# Nanobody mutations against a BolA-like protein

The target, a BolA-like protein from Alveolata: MFRSLVRMVDQEVVRKKLVDTLKPALLEVNDVSGGCGASYDALIVSDAFEGKRLLDRQRLVNDALKEELKDIHAFTMKCVTPAEWEKRKPS

The starting nanobody (VHH), or binder: EVQLLESGGGEVQPGGSLRLSCAASGFTLYLYGMSWYRQAPGKQREWVSIITLVGRTRYAESVKGRFTISRDNAKNTLYLQMSSLRAEDTAVYYCARHNTTRIGRPDVADADYWGQGTLVTVKP

Predicted complex (target, then binder):
Amino acid sequence: MFRSLVRMVDQEVVRKKLVDTLKPALLEVNDVSGGCGASYDALIVSDAFEGKRLLDRQRLVNDALKEELKDIHAFTMKCVTPAEWEKRKPS
Amino acid sequence: EVQLLESGGGEVQPGGSLRLSCAASGFTLYLYGMSWYRQAPGKQREWVSIITLVGRTRYAESVKGRFTISRDNAKNTLYLQMSSLRAEDTAVYYCARHNTTRIGRPDVADADYWGQGTLVTVKP
């Protein structure tokens, strides 16, 4: 039996770490490596980012995923507060 | 394997109440946005309600004040409490999971997994 691609890091692990740590109001996590778990793109909307500059927001995310990022080839992120997200939405 | 199993549909008189359940397996329910949709005979599937990761809820205008979405994370189950039911609420009701979500009113295309549906009939 041919097996599916073996995932490097399970999306549910990434989602659980982000949800439990940052309590996001909105979270999108997309495996952009065709299901291999090697590369992810994330949108994270959280009050935890309030008052923080972009680099500090990225550090919060990197700290939350410290172990998982050892096995992820590429992790791109957009880190915004709920208020910032509402301003960017098309009406 | 991701599965969503709806139950609780049936026949009800106008003004009556029903509680729909959606048992989720193969994933952890609170890690995703979860929605209810419905499809009346001959019509397109339409969004009814969503509950977000942090438990925030939103409703279609046609059901606001009458329907309540909720979840029980320990049972990995999504609910829709329907009250003050009307003939126009007759439809097959589906639960859906959102892997990639849009904030606001979800589109059918935003869901990545669907249940098979449960029929709600409100008698004329």
């Amino acid at each position: 039996m041919f097996r599916s691609l073996v995932r490097m890091v399970d999306q549910e692990v990434v989602r659980k770490k982000l949800v439990d740590t940052l309590k996001p109001a909105l979270l999108e996590v997309n495996d952009v490596s065709g299901g291999c778990g090697a590369s992810y793109d994330a949108l994270i909307v959280s009050d935890a980012f309030e008052g923080k500059r972009l680099l500090d927001r990225q550090r919060l995310v990197n700290d939350a995923l410290k172990e998982e990022l050892k096995d992820i080839h590429a992790f791109t992120m957009k880190c915004v507060t709920p208020a910032e997200w509402e301003k960017r939405k098309p009406s | 394997e991701v599965q969503l199993l709806e139950s609780g549909g049936g026949e009800v008189q106008p003004g009556g109440s029903l509680r729909l359940s959606c048992a989720a397996s193969g994933f952890t329910l609170y890690l995703y946005g979860m929605s209810w949709y419905r499809q009346a005979p001959g019509k397109q599937r339409e969004w009814v309600s969503i509950i977000t990761l942090v438990g925030r809820t939103r409703y279609a205008e046609s059901v606001k004040g009458r329907f309540t979405i909720s979840r029980d994370n320990a049972k990995n189950t999504l609910y829709l409490q329907m009250s003050s039911l009307r003939a126009e609420d007759t439809a097959v009701y589906y639960c859906a999971r959102h892997n990639t979500t849009r904030i606001g009113r979800p589109d059918v295309a935003d869901a990545d997994y669907w249940g098979q549906g449960t029929l709600v009939t409100v008698k004329p």

The target site includes a helix carrying Glu12, Arg15, Lys16 and Val19, a strand running from Ala25 to Asn30, and a C-terminal patch around Trp85. Residues are numbered sequentially along each chain, without an antibody numbering scheme. All structures and binding effects here are computed, and none has been tested experimentally.

Each design is compared with the parent sequence, meaning the best one so far.

## Y32V

Binder Tyr32, in CDR1, hydrogen-bonds to target Glu12 and rests against Arg15. What is the predicted effect of Y32V on binding?

Decline. The model finds no reliable binding position. Valine has no hydroxyl and a much shorter reach, so it probably loses both contacts.

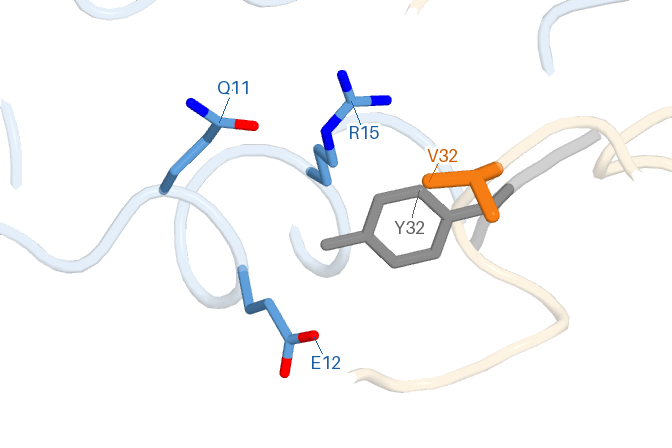
Y32V near target Gln11, Glu12 and Arg15, with the old side chain gray, the new one orange and target residues blue. Dashes in these pictures mark polar contacts in a single prediction; the discussion ignores those that don't recur across predictions.

## L31Y

Binder Leu31, in CDR1, lies against target Lys16 and Val19, and its backbone hydrogen-bonds to Arg15. How does L31Y fare?

It is predicted to fare worse. The binder's placement becomes uncertain, perhaps because tyrosine is too bulky to sit this close to the helix.

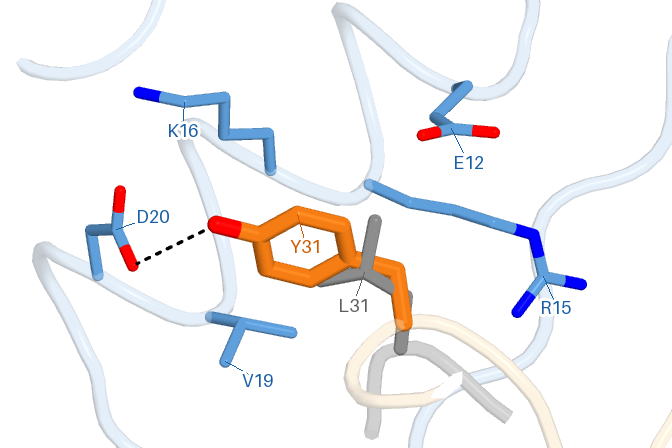
L31Y beside target Glu12, Arg15, Lys16, Val19 and Asp20.

## T100G

Binder Thr100, in CDR3, packs against target Glu28. Is T100G worth making?

Probably, yes: a gain in binding is predicted, and T100G enters the parent sequence. Gly100 only grazes target Leu27 and Glu28, but neighboring binder Asn99 gains hydrogen bonds to Arg15, Asn30 and the Val29 backbone. Removing the side chain likely gives the loop room or flexibility to settle against the strand.

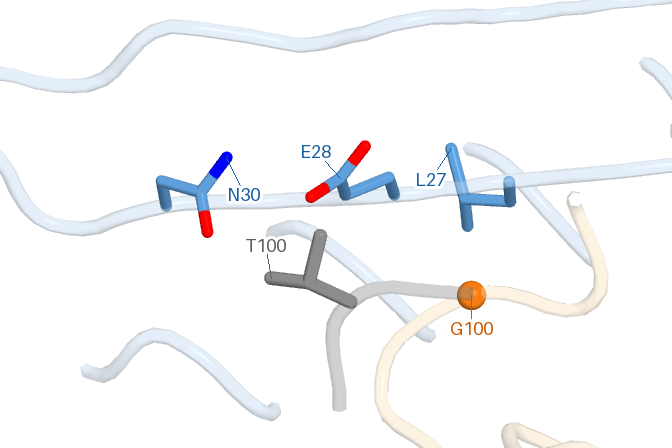
T100G beside target Leu27, Glu28 and Asn30.

## T28N+G100D

Binder Thr28, in CDR1, hydrogen-bonds to target Glu12 through both backbone and side chain, while Gly100 brushes Leu27 and Glu28. Would T28N+G100D be an upgrade?

No, a predicted downgrade. Asn28 keeps the bonds to Glu12, while Asp100 puts a negative charge near target Glu28. Repulsion is a plausible cause, though neither mutation is tested alone.

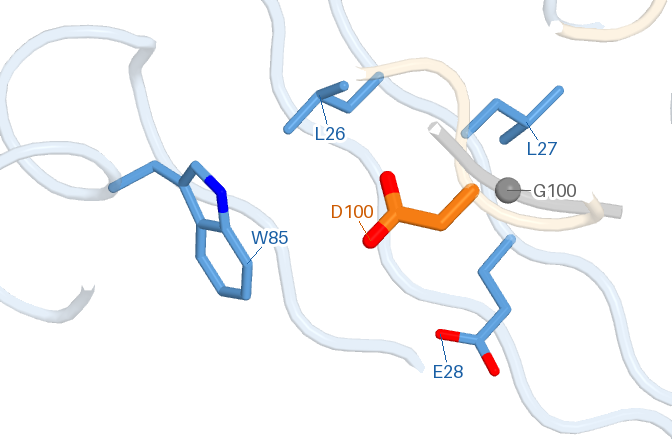
G100D with target Leu26, Leu27, Glu28 and Trp85.

## G100I

Binder Gly100 has only light contact with target Leu27 and Glu28. Does the G100I design bind more tightly or more loosely?

More loosely, the model predicts. Ile100 hardly reaches Glu28, and binder Asn99 loses its backbone hydrogen bond to target Arg15. Even an uncharged side chain here seems to disturb the loop's fit.

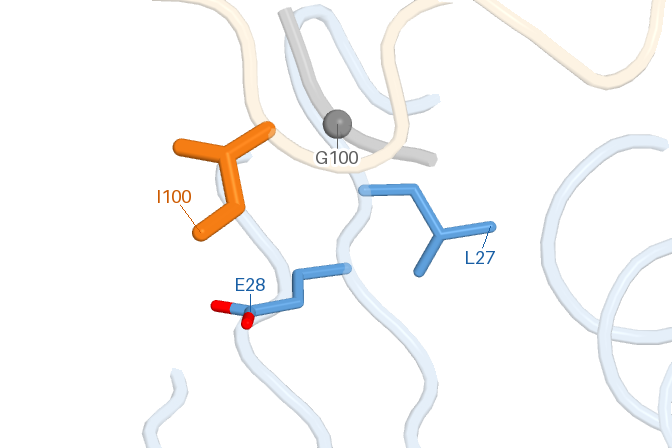
G100I beside target Leu27 and Glu28.

## N99W

Binder Asn99, in CDR3, links the target's helix and strand through hydrogen bonds to Arg15, Asn30 and the Val29 backbone. Is binding weaker or stronger with N99W?

Far weaker, by prediction. No dependable complex emerges. Tryptophan's large ring probably neither fits this space nor replaces the small amide's hydrogen bonds.

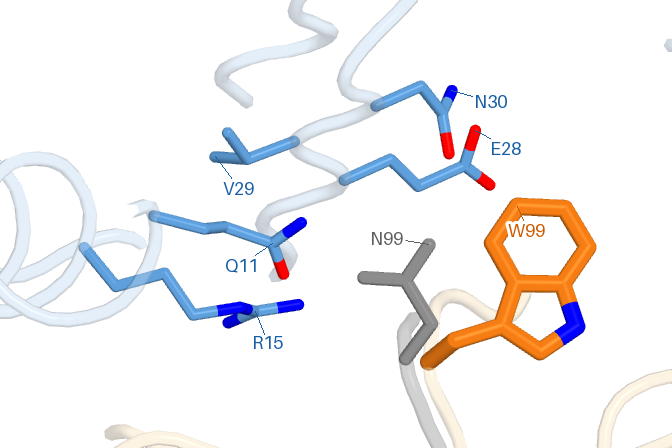
N99W among target Gln11, Arg15, Glu28, Val29 and Asn30.

## L31Y with Gly100 present

Binder Leu31 now contacts target Glu12, Arg15, Lys16 and Val19, keeping its backbone bond to Arg15. What does L31Y do to binding in this setting?

A decline is predicted. The binding position is again unclear, suggesting that the change in CDR3 does not help tyrosine fit against the helix.

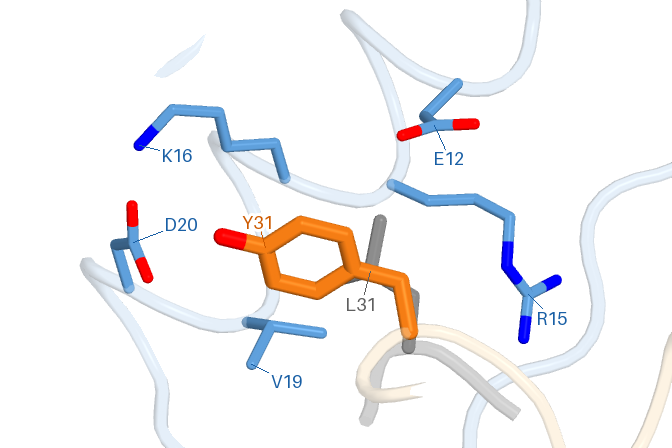
L31Y with target Glu12, Arg15, Lys16, Val19 and Asp20.

## N99Q

Binder Asn99 hydrogen-bonds to target Arg15, Val29 and Asn30. How does N99Q, which keeps the amide and adds one carbon, compare with the parent sequence?

It fares worse in the model. Gln99 merely skims target Gln11 and Arg15, and the hydrogen bonds are gone. The network apparently depends on side-chain length as well as chemistry.

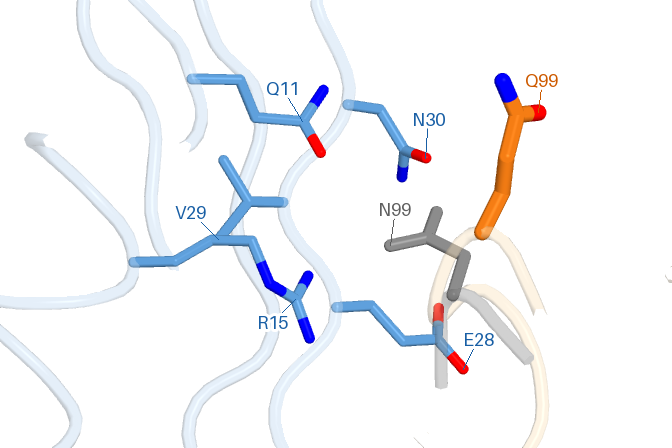
N99Q among target Gln11, Arg15, Glu28, Val29 and Asn30.

## T101L

Binder Thr101, in CDR3, just reaches target Leu26. Is T101L worthwhile?

Not for binding: little change is expected, so Thr101 stays. Leu101 does pack against Leu26, but that hydrophobic contact brings no evident benefit.

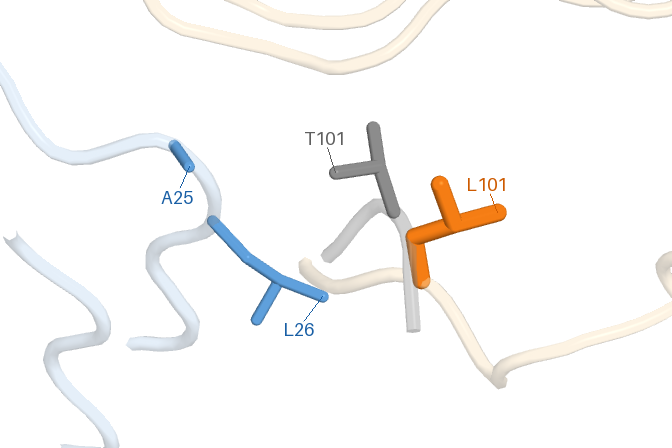
T101L beside target Ala25 and Leu26.

## I103P

Binder Ile103, in CDR3, has no consistent target contact in the current parent sequence. Would swapping in I103P be an upgrade?

Yes, a predicted upgrade, and it is carried forward. Pro103 sits against target Trp85. Proline rings pack well on aromatic faces, and the restricted backbone may also steady the loop.

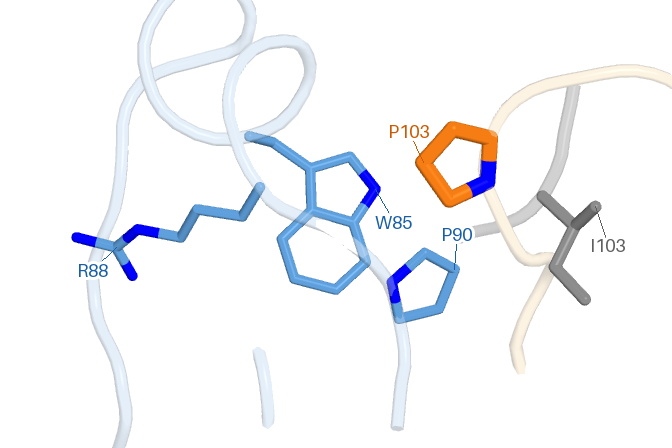
I103P near target Trp85, Arg88 and Pro90, with the old binder laid onto the new pose.

## P103L

Binder Pro103 now rests on target Trp85. Does P103L tighten or loosen binding?

Neither: predicted binding is about the same, and proline stays. Leu103 makes only glancing contact with Trp85, so the contacts do not explain why it does as well.

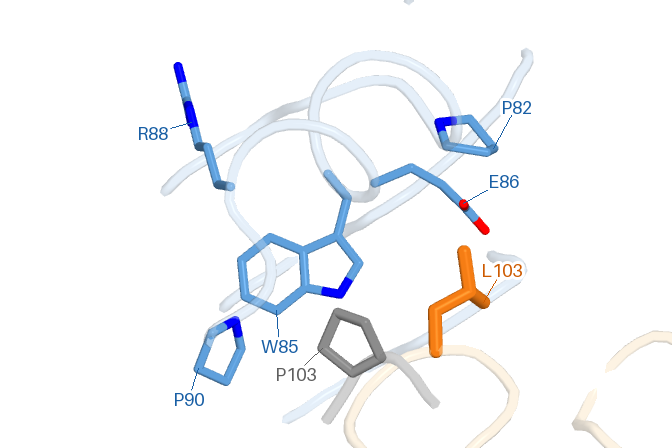
P103L with target Pro82, Trp85, Glu86, Arg88 and Pro90.

## T101H

Binder Thr101 lightly touches target Leu26 and Trp85. Is the binder weaker or stronger with T101H?

Stronger, according to the model, and T101H joins the parent sequence. His101 packs against Leu26, although binder Tyr32 loses its hydrogen bond to target Glu12 and binder Asn99 its backbone bond to Arg15. The flat ring may suit this surface, but packing alone is an incomplete explanation, since leucine also packs here without a gain in an earlier parent sequence.

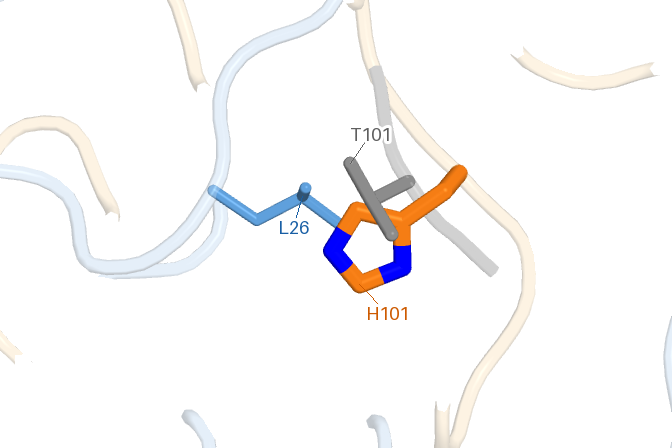
T101H beside target Leu26.

## Y30W+T52D

Binder Tyr30, in CDR1, hydrogen-bonds to target Lys16 and Asp20 and leans on Val19. Binder Thr52, in CDR2, grazes target Ala25. What is predicted for Y30W+T52D?

Improvement. Both mutations are kept. Trp30 has no lasting target contact, while Asp52 packs against Ala25. Binder Leu53 gains contact with target Pro24 and a backbone-to-backbone hydrogen bond with Ala25, and binder Tyr32 regains its bond to Glu12. Closer seating of CDR2 may outweigh the lost Tyr30 contacts, but neither mutation can be credited alone.

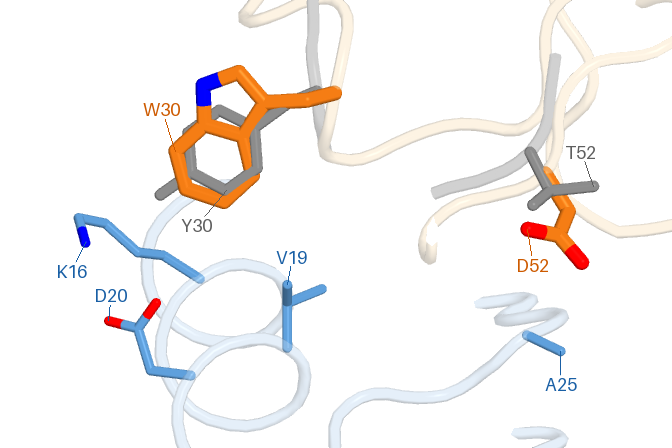
Y30W+T52D with target Lys16, Val19, Asp20 and Ala25.

## P103L with Trp30, Asp52 and His101 present

Binder Pro103 now nestles against target Trp85, Arg88 and Lys89. How does P103L fare against this parent sequence?

Far worse, the model predicts. Leu103 contacts Trp85 and Glu86, but backbone hydrogen bonds are lost from binder Gly100 to target Leu27 and from binder Gly104 to target Glu86. Proline likely supports the loop shape behind these bonds, which could explain why it matters more now than before.

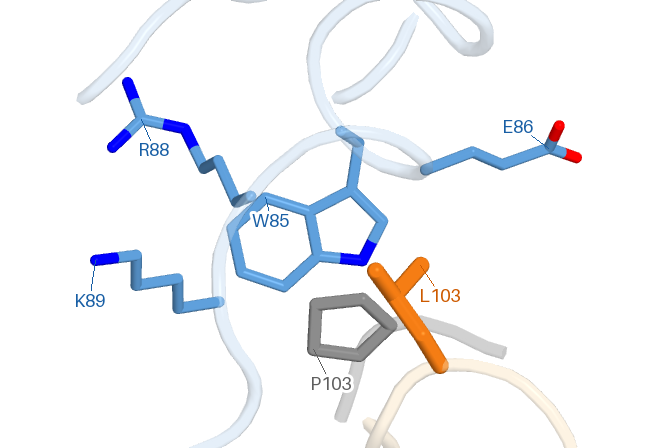
P103L beside target Trp85, Glu86, Arg88 and Lys89.

## G104Y

Binder Gly104, in CDR3, hydrogen-bonds through its backbone to target Glu86. Is G104Y worth adopting?

Probably not, as binding is predicted to fall. Tyr104 lies against target Lys89, but the Glu86 bond disappears. The new packing apparently fails to make up for it.

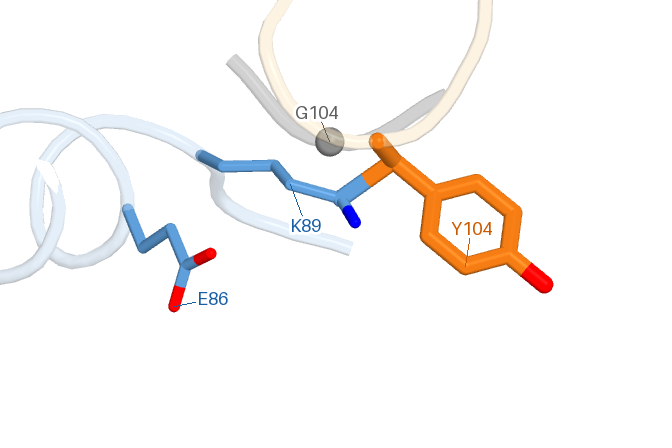
G104Y beside target Glu86 and Lys89.

## T28R+R102K

Binder Thr28 now only brushes target Glu12, and binder Arg102, in CDR3, scarcely meets Trp85. Would T28R+R102K be an upgrade?

No, the prediction is more of a wash, and neither is kept. Arg28 makes a backbone hydrogen bond to Glu12 and packs against target Lys16, while Lys102 stays at the fringe of Trp85. The added contacts bring no clear net gain.

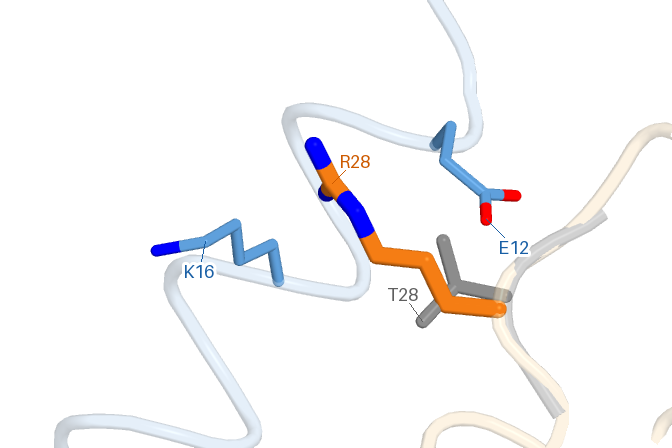
T28R beside target Glu12 and Lys16.

## What does this target want from a binder?

The best design carries Y30W+T52D+T100G+T101H+I103P. It is predicted to bind far better than the start, with a confidently modeled interface.

Its sequence: EVQLLESGGGEVQPGGSLRLSCAASGFTLWLYGMSWYRQAPGKQREWVSIIDLVGRTRYAESVKGRFTISRDNAKNTLYLQMSSLRAEDTAVYYCARHNGHRPGRPDVADADYWGQGTLVTVKP

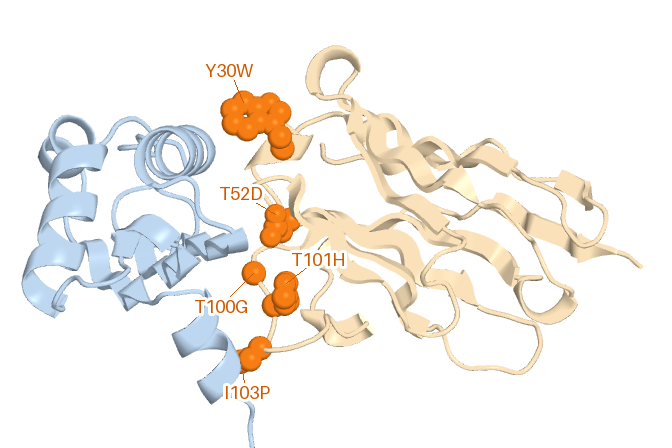
The final complex, with the target pale blue, the binder pale orange and side chains that differ from the start as orange spheres.

Against the target's Glu12 to Val19 helix, the predictions favor binder Leu31 for compact hydrophobic packing and Tyr32 for its ring and hydroxyl. Binder Asn99 supplies a short amide that ties this helix to the strand.

Along the strand, they favor close backbone contact, with binder Leu53 bonding to target Ala25 and binder Gly100 to Leu27. Binder His101 covers target Leu26, binder Val54 packs against Lys23 and Ala25, and binder Arg56 forms a salt bridge with target Asp47. Positions 53, 54 and 56 are never varied, and Trp30 and Asp52 are supported only as a pair.

At target Trp85 and Glu86, the predictions favor binder Pro103 for ring packing, followed by Gly104 for a backbone hydrogen bond.

They argue against tyrosine at binder position 31 or 104, valine at 32, longer side chains at 99, branched or probably acidic ones at 100, and leucine at 103 once the other mutations are in place. Overall, they favor residues that let the loops lie close and hydrogen-bond, while extra side-chain packing alone is no dependable gain.